The starting design was a 77-residue minibinder with four helices, modelled against a methyl-accepting chemotaxis transducer/sensory box protein from Pseudomonas syringae group genomosp. 2.

Target sequence: MDLHSLMAAIDRSQAMIEFDLEGNILRANTNFLDCVGYRLDEVQGRHHRMFCTPEHASSVEYATFWEKLGKGAFDEGQYKRLGKNGREIWLQATYNPVFDEQGNPFKVVKFATDVTQQRKTNAEYEGKVAAIDRSFAEHHRVRPERPRAQRQRKLPQGAGLSSG

Starting design: MARRMRRSAERLIRRYREARRRFGSPNPFFKQLVDAAEDFSTDELILLISLFLAQDDPSAYVVAIQIADLLRRRQRR

Structure prediction before any mutation:
């Protein structure tokens, strides 16, 4: 067992992308590229914002996100992202600082898992639960509630982390 | 010799787990890893990589990447 073999195992098993401290893409492996639907030459040298909606990319929250990562913060959660041609995907991911010998961060490594299908399945399940509630509510008309499935379900969504 | 290597590696795994548990973040461990690993042999660092990969935890893969970088730098010396 040698170092090359161990690193290749990570590369084969994980979707991985690396950034500098400002969010510019340094490299991405095949699994990550397949997930977002881009070729390497389409992402290399570009910025992480290419995977975000324009609204999020221009937000203060997004600028703060990269400012904190650039200072060595760790972040994790589920993130809505855009693949090629605007395809919406959801990534469960960690953003991990890598430190030099002086203890200073010098890059950020992201590991991601595509959870888009899991979220679709969960939404279908919640829709079935909401339909059951509506049927019950119709029998008892005194509950004029709409299932507010569009509202935040109190799950963390990649934000809301960090004071540290 | 081999037993000592495993004990040293297992201590670092415990420190990683403690950082995640106590602080909700692996960052305290990441910052210390470079100094902590300086006294480890190449074989000990390779063992550490294999143990962290077995954690089935993406943050632990970053530890393996950092150790790999240390090994690469050591080979240039």
């Amino acid at each position: 067992m040698d170092l090359h073999s161990l690193m290749a195992a990570i590369d084969r098993s994980q979707a991985m992308i690396e950034f500098d401290l400002e969010g510019n893409i340094l490299r991405a492996n095949t699994n990550f590229l397949d997930c977002v639907g881009y070729r390497l030459d389409e992402v290399q040298g570009r910025h992480h914002r290419m995977f975000c909606t324009p609204e999020h990319a221009s937000s203060v929250e997004y600028a703060t996100f990269w400012e904190k990562l650039g200072k060595g913060a760790f972040d994790e959660g589920q993130y809505k992202r855009l693949g090629k041609n605007g395809r919406e995907i959801w990534l469960q991911a960690t953003y991990n600082p890598v430190f030099d010998e002086q203890g200073n961060p010098f890059k950020v490594v992201k590991f991601a898992t595509d959870v888009t299908q899991q979220r679709k399945t969960n939404a279908e399940y919640e829709g079935k639960v909401a339909a059951i509630d509506r049927s019950f509510a119709e029998h008892h008309r005194v509950r004029p509630e709409r299932p507010r499935a569009q509202r935040q379900r109190k799950l963390p969504q990649g934000a809301g982390l960090s004071s540290g | 010799m081999a037993r000592r290597m495993r004990r040293s590696a297992e201590r670092l795994i415990r420190r990683y787990r403690e950082a995640r548990r106590r602080f909700g973040s692996p960052n305290p461990f990441f910052k210390q890893l470079v100094d902590a690993a300086e006294d480890f042999s190449t074989d000990e660092l390779i063992l550490l990589i294999s143990l962290f990969l077995a954690q089935d935890d993406p943050s632990a893969y970053v530890v393996a990447i950092q150790i790999a970088d240390l090994l690469r730098r050591r080979q240039r010396r």

Binder helix 3 lay against the target's helical L6 and I10. Helix 4 spanned target L3 and M7 and the strand residues N96, V98 and F111, while helix 2 and the loop before it met target G72, F74, F99 and E101. Binder R20 and R73 formed salt bridges with target E76 and E101, respectively.

All structures and binding outcomes described here were computed, and none was measured. Each candidate was made from, and compared with, the best design so far, called the reference.

The first candidate carried F30S, S59T and R73H, and the predicted outcome was a decline in binding. Binder F30 had packed on target F99, S59 had grazed T94, and R73 had paired with E101. No reliable pose emerged. Losing an aromatic ring or a positive charge could have mattered, but the changes could not be separated.

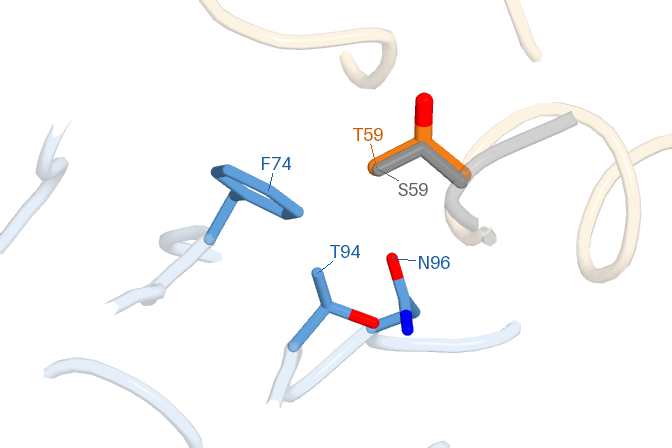
S59T near target F74, T94 and N96, with the old side chain gray, the new one orange and target residues blue. Here and below, any dashes link polar atoms that lie close in one sampled model; the text counts only contacts that most of the models share.

Relative to the reference, N27F, I65M and A68V together made a poorer predicted binder. Binder N27, in helix 2, had hydrogen-bonded to the backbone of target G72, which a phenylalanine side chain cannot do. In helix 4, I65 and A68 had rested on target F111 and M7. The candidate could not be placed with confidence, and no single change could be blamed.

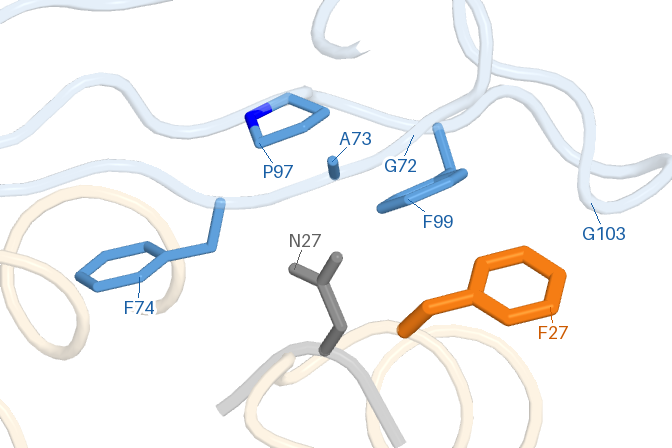
N27F with target G72, A73, F74, P97, F99 and G103.

When F30V was applied alone, contact with the target was expected to weaken. The helix 2 phenylalanine had lain against target F99, and the valine version found no dependable pose. Valine is shorter and less suited to a helix, and either property may have counted in this setting.

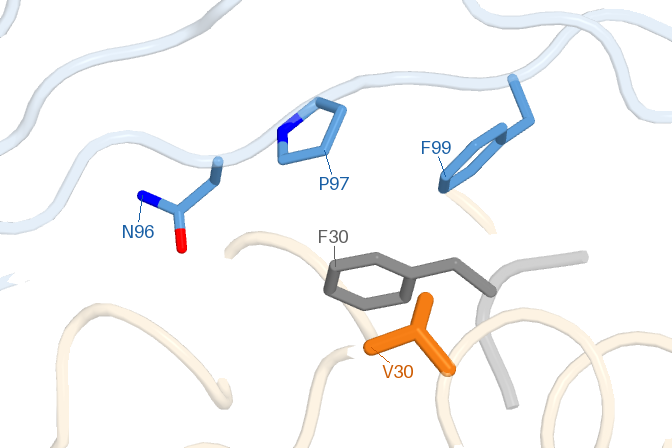
F30V with target N96, P97 and F99.

The binder with P58V was a far stronger predicted hit than the reference. In helix 4, proline had only brushed target T94, whereas valine packed on F111, plausibly extending the hydrophobic cover over that exposed ring. Elsewhere, binder S25 gained a hydrogen bond to the target G72 backbone, Q66 reached F99 and D69 reached F106, while L71 left L3. P58V was carried forward.

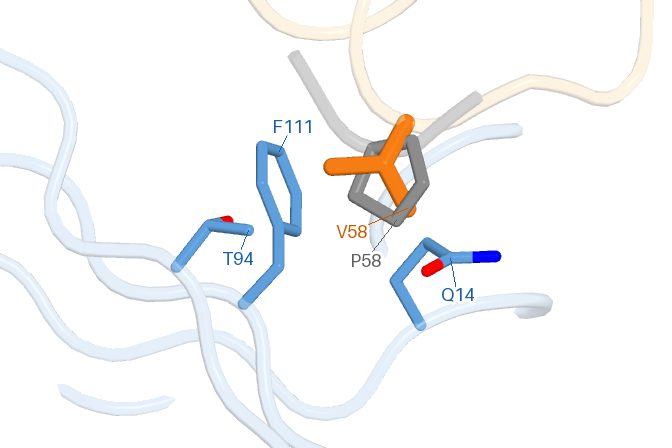
P58V with target Q14, T94 and F111.

The next change was F30A, and the computed outcome was a steep decline in binding. Alanine reduced the side chain that had met target F99 to a methyl group, and no trustworthy pose remained. This reference apparently relied on the ring's packing.

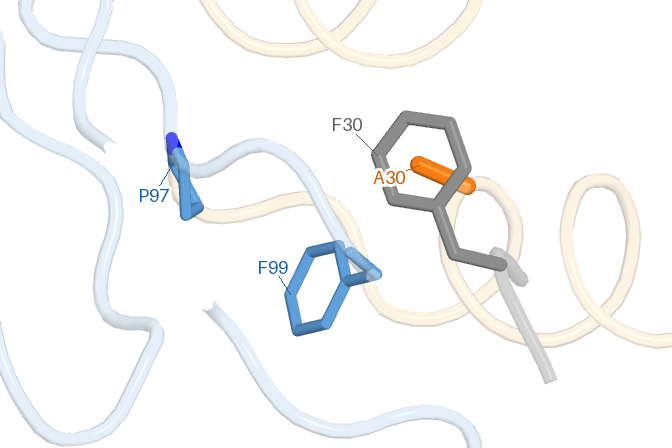
F30A laid onto the earlier design's pose, with target P97 and F99.

Compared with the reference, V62F gave a much poorer predicted binder. The helix 4 valine had fitted against target N96 and F111, and its replacement left the binding arrangement unresolved. Phenylalanine was probably too bulky for a spot where the helix ran close to the target's strands.

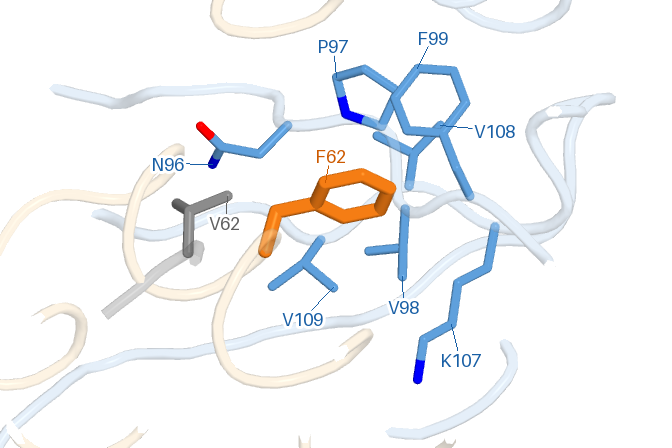
V62F laid onto the earlier design's pose, with target N96, P97, V98, F99, K107, V108 and V109.

With Y61L applied, the modelled hold on the target weakened. Leucine kept the tyrosine's contacts with target Q14 and F111 and added I10, and binder L71 regained L3. However, its helix 4 neighbors V58 and V62 both lost F111. The broad tyrosine ring may have kept this whole group seated, a role that an extra local contact did not replace.

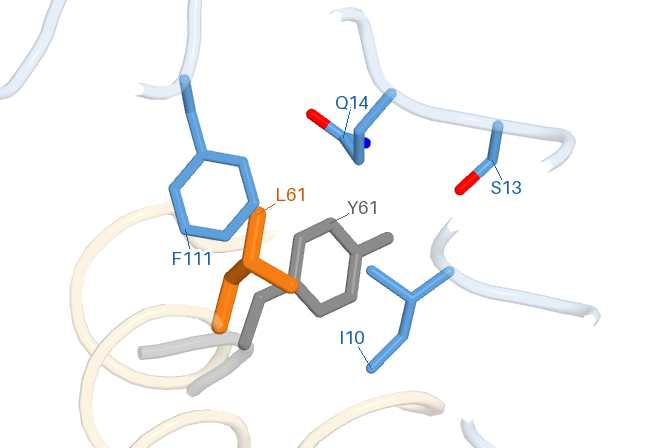
Y61L with target I10, S13, Q14 and F111.

The candidate with F30Q ranked as a far weaker predicted hit. A flexible, polar amide replaced the ring that had packed on target F99, and no convincing pose was found. As with valine and alanine, the surrounding interface seemed unable to make up for the loss.

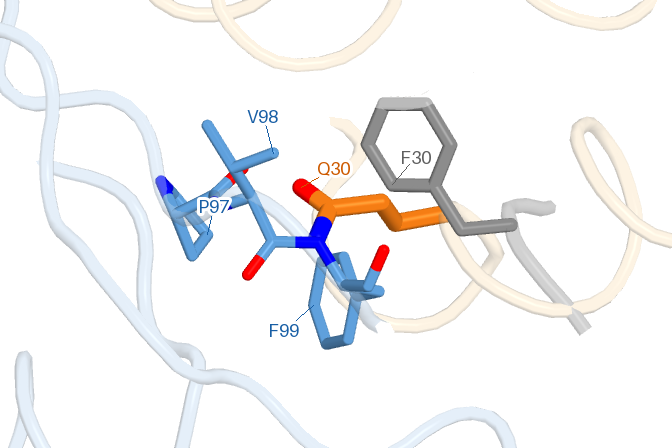
F30Q laid onto the earlier design's pose, with target P97, V98 and F99.

The change D69E was then made, and the result was a large improvement in predicted binding. In helix 4, aspartate had packed on target V98 and F106 and formed a salt bridge with K107. Glutamate kept the packing without the bridge, and binder A68 gained target L3. These contacts did not explain so large a gain, although glutamate's longer side chain and greater preference for helices may have helped. D69E was kept.

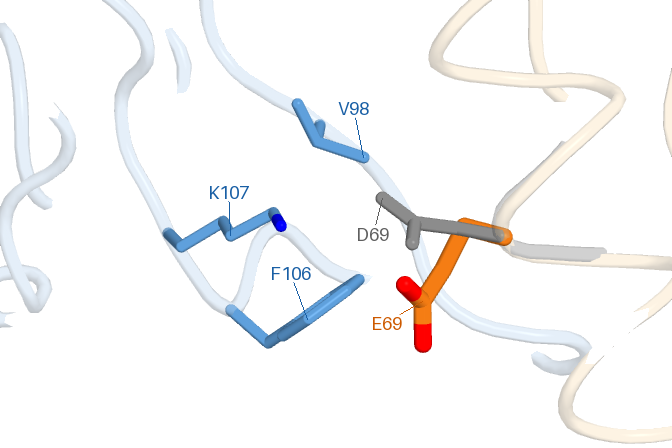
D69E with target V98, F106 and K107.

Against the updated reference, P26L made a better predicted binder. This loop proline had by then come to rest on target P97 and F99. Leucine packed on F74 and formed a backbone-to-backbone hydrogen bond with G72. Unlike proline, leucine has a backbone NH to donate, which may have suited it to the target's loop. Binder R20 gained a salt bridge with target E76 and a hydrogen bond to N96, and N27 bonded to the K71 backbone, while Y16 and S25 lost their bonds to N96 and G72. P26L joined the reference.

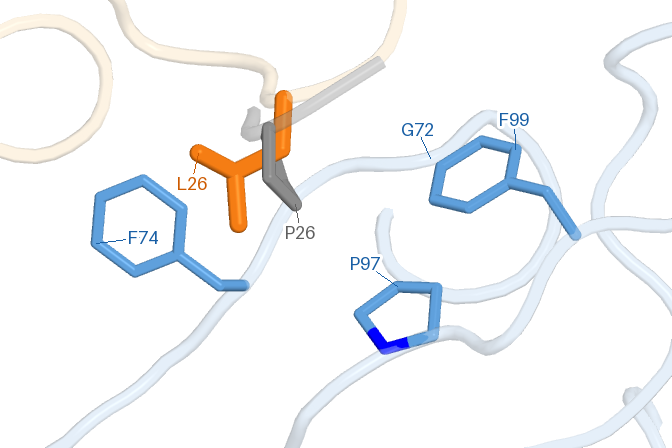
P26L with target G72, F74, P97 and F99.

When E69P was applied, binding was expected to weaken sharply. The glutamate had lain on target V98 and F106, and the proline version had no well-defined pose. Here proline would interrupt the backbone hydrogen bonding of helix 4, probably distorting a helix that supplied much of the interface.

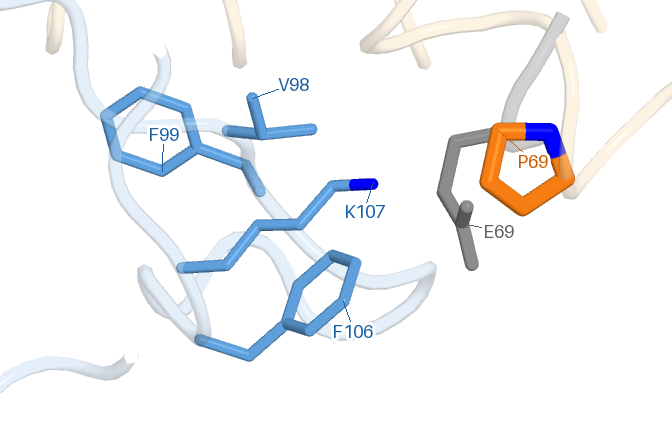
E69P laid onto the earlier design's pose, with target V98, F99, F106 and K107.

The binder with R20V, E38D and R73A was a predicted hit comparable to the reference. In helix 1, V20 kept target F74 but gave up the arginine's links to E76 and N96. Neither acid at binder position 38 touched the target steadily. In helix 4, A73 merely packed on target E101, where arginine had formed a salt bridge and also touched D100. Binder Y16, G24 and S25 gained hydrogen bonds, while V34, I49 and L53 lost some packing. Gains and losses may have cancelled, and the reference stood.

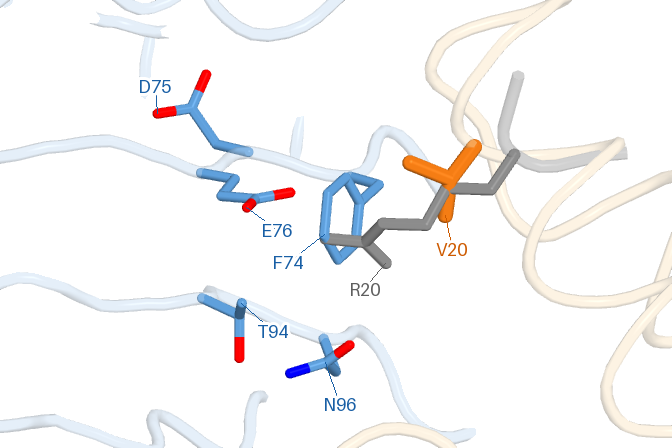
R20V with target F74, D75, E76, T94 and N96.

R20V was next made alone, and predicted binding was essentially unchanged. Valine again held target F74 and released E76 and N96. Binder Y16 took over the hydrogen bond to N96, while G24 and S25 bonded to the backbones of target F74 and G72. This rearrangement appeared to offset the lost salt bridge, but the change was not adopted.

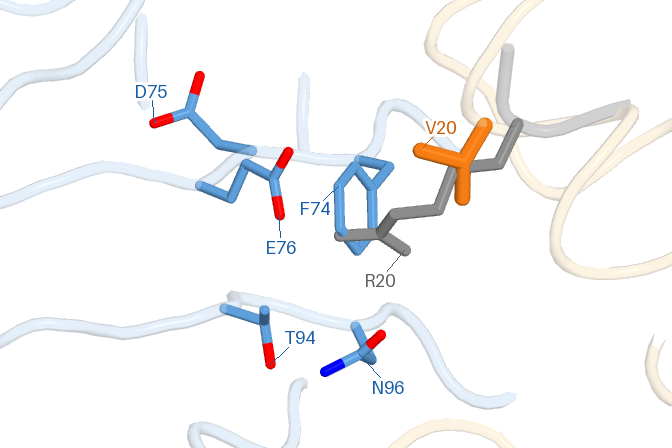
R20V alone, with target F74, D75, E76, T94 and N96.

Relative to the reference, L71Y produced a roughly equivalent predicted binder. Both leucine and tyrosine packed on target L3 from helix 4. Binder I46, I49 and R72 also came to touch L3, while I49 lost L6. This edge of the interface seemed to accommodate a larger ring without benefiting, and leucine was retained.

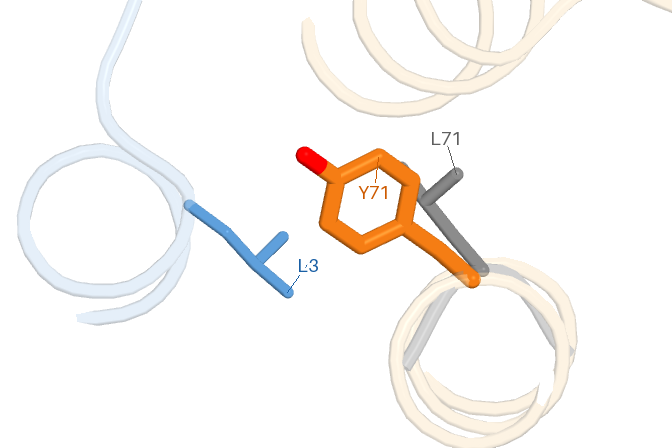
L71Y with target L3.

When R20V, F30A and R73A were applied together, contact with the target was predicted to strengthen. V20 stayed on target F74, A30 packed on F99 and also G103, and A73 touched E101 in place of the salt bridge. The hydrogen bonds from binder Y16, G24 and S25 appeared again, while N27 and Q66 lost their packing on target F99. The candidate became the reference.

F30A alone had been very unfavorable, but that was before D69E and P26L were in place. Those changes, or its companions here, may have let a small side chain settle close to the target. No candidate isolated the cause, so the gain belonged to the combination.

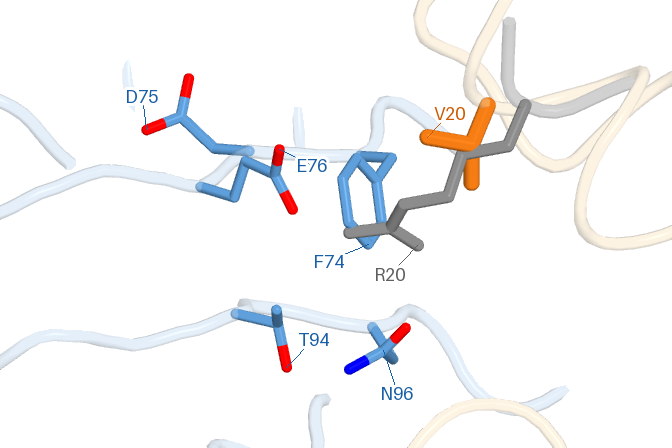
R20V in the combined candidate, with target F74, D75, E76, T94 and N96.

This was the best design overall, carrying R20V, P26L, F30A, P58V, D69E and R73A. Its predicted binding was far better than that of the starting design, and its interface was modelled with confidence.

Final design: MARRMRRSAERLIRRYREAVRRFGSLNPFAKQLVDAAEDFSTDELILLISLFLAQDDVSAYVVAIQIAELLRARQRR

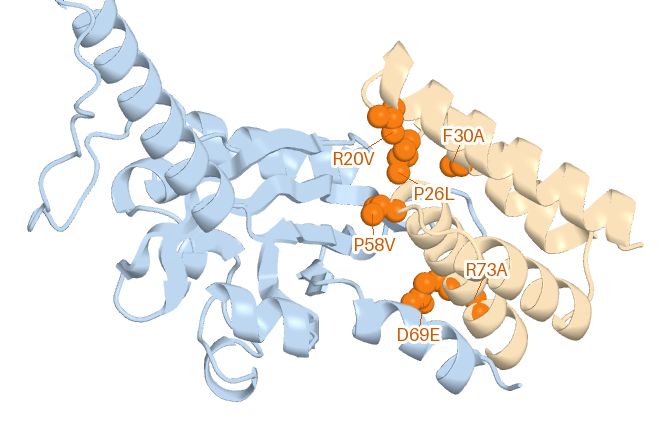
The whole final complex, with the target pale blue, the binder pale orange and side chains that differ from the start shown as orange spheres.

For this target, the predictions favored a close-fitting, largely hydrophobic face on helix 4. Binder V58, Y61, V62 and I65 surrounded target F111, with valine preferred to proline at 58 and to phenylalanine at 62, and tyrosine preferred to leucine at 61. Binder I49, L53 and A68 helped cover the target's helix from L3 to I10. At binder position 69 the predictions favored glutamate, which lay on target V98 and F106 and, in the final model, paired with K107.

They also favored backbone hydrogen bonds between binder residues 24 to 26 and target G72 and F74, with leucine at 26 packing on F74, P97 and F99. The salt bridges from binder positions 20 and 73 appeared dispensable. Position 30 depended on its surroundings: phenylalanine was preferred in the earlier designs, and alanine served only in the final combination. The changes to avoid, by these predictions, were a bulky ring at 62, leucine at 61, proline at 69, and removal of the ring at 30 without supporting changes elsewhere.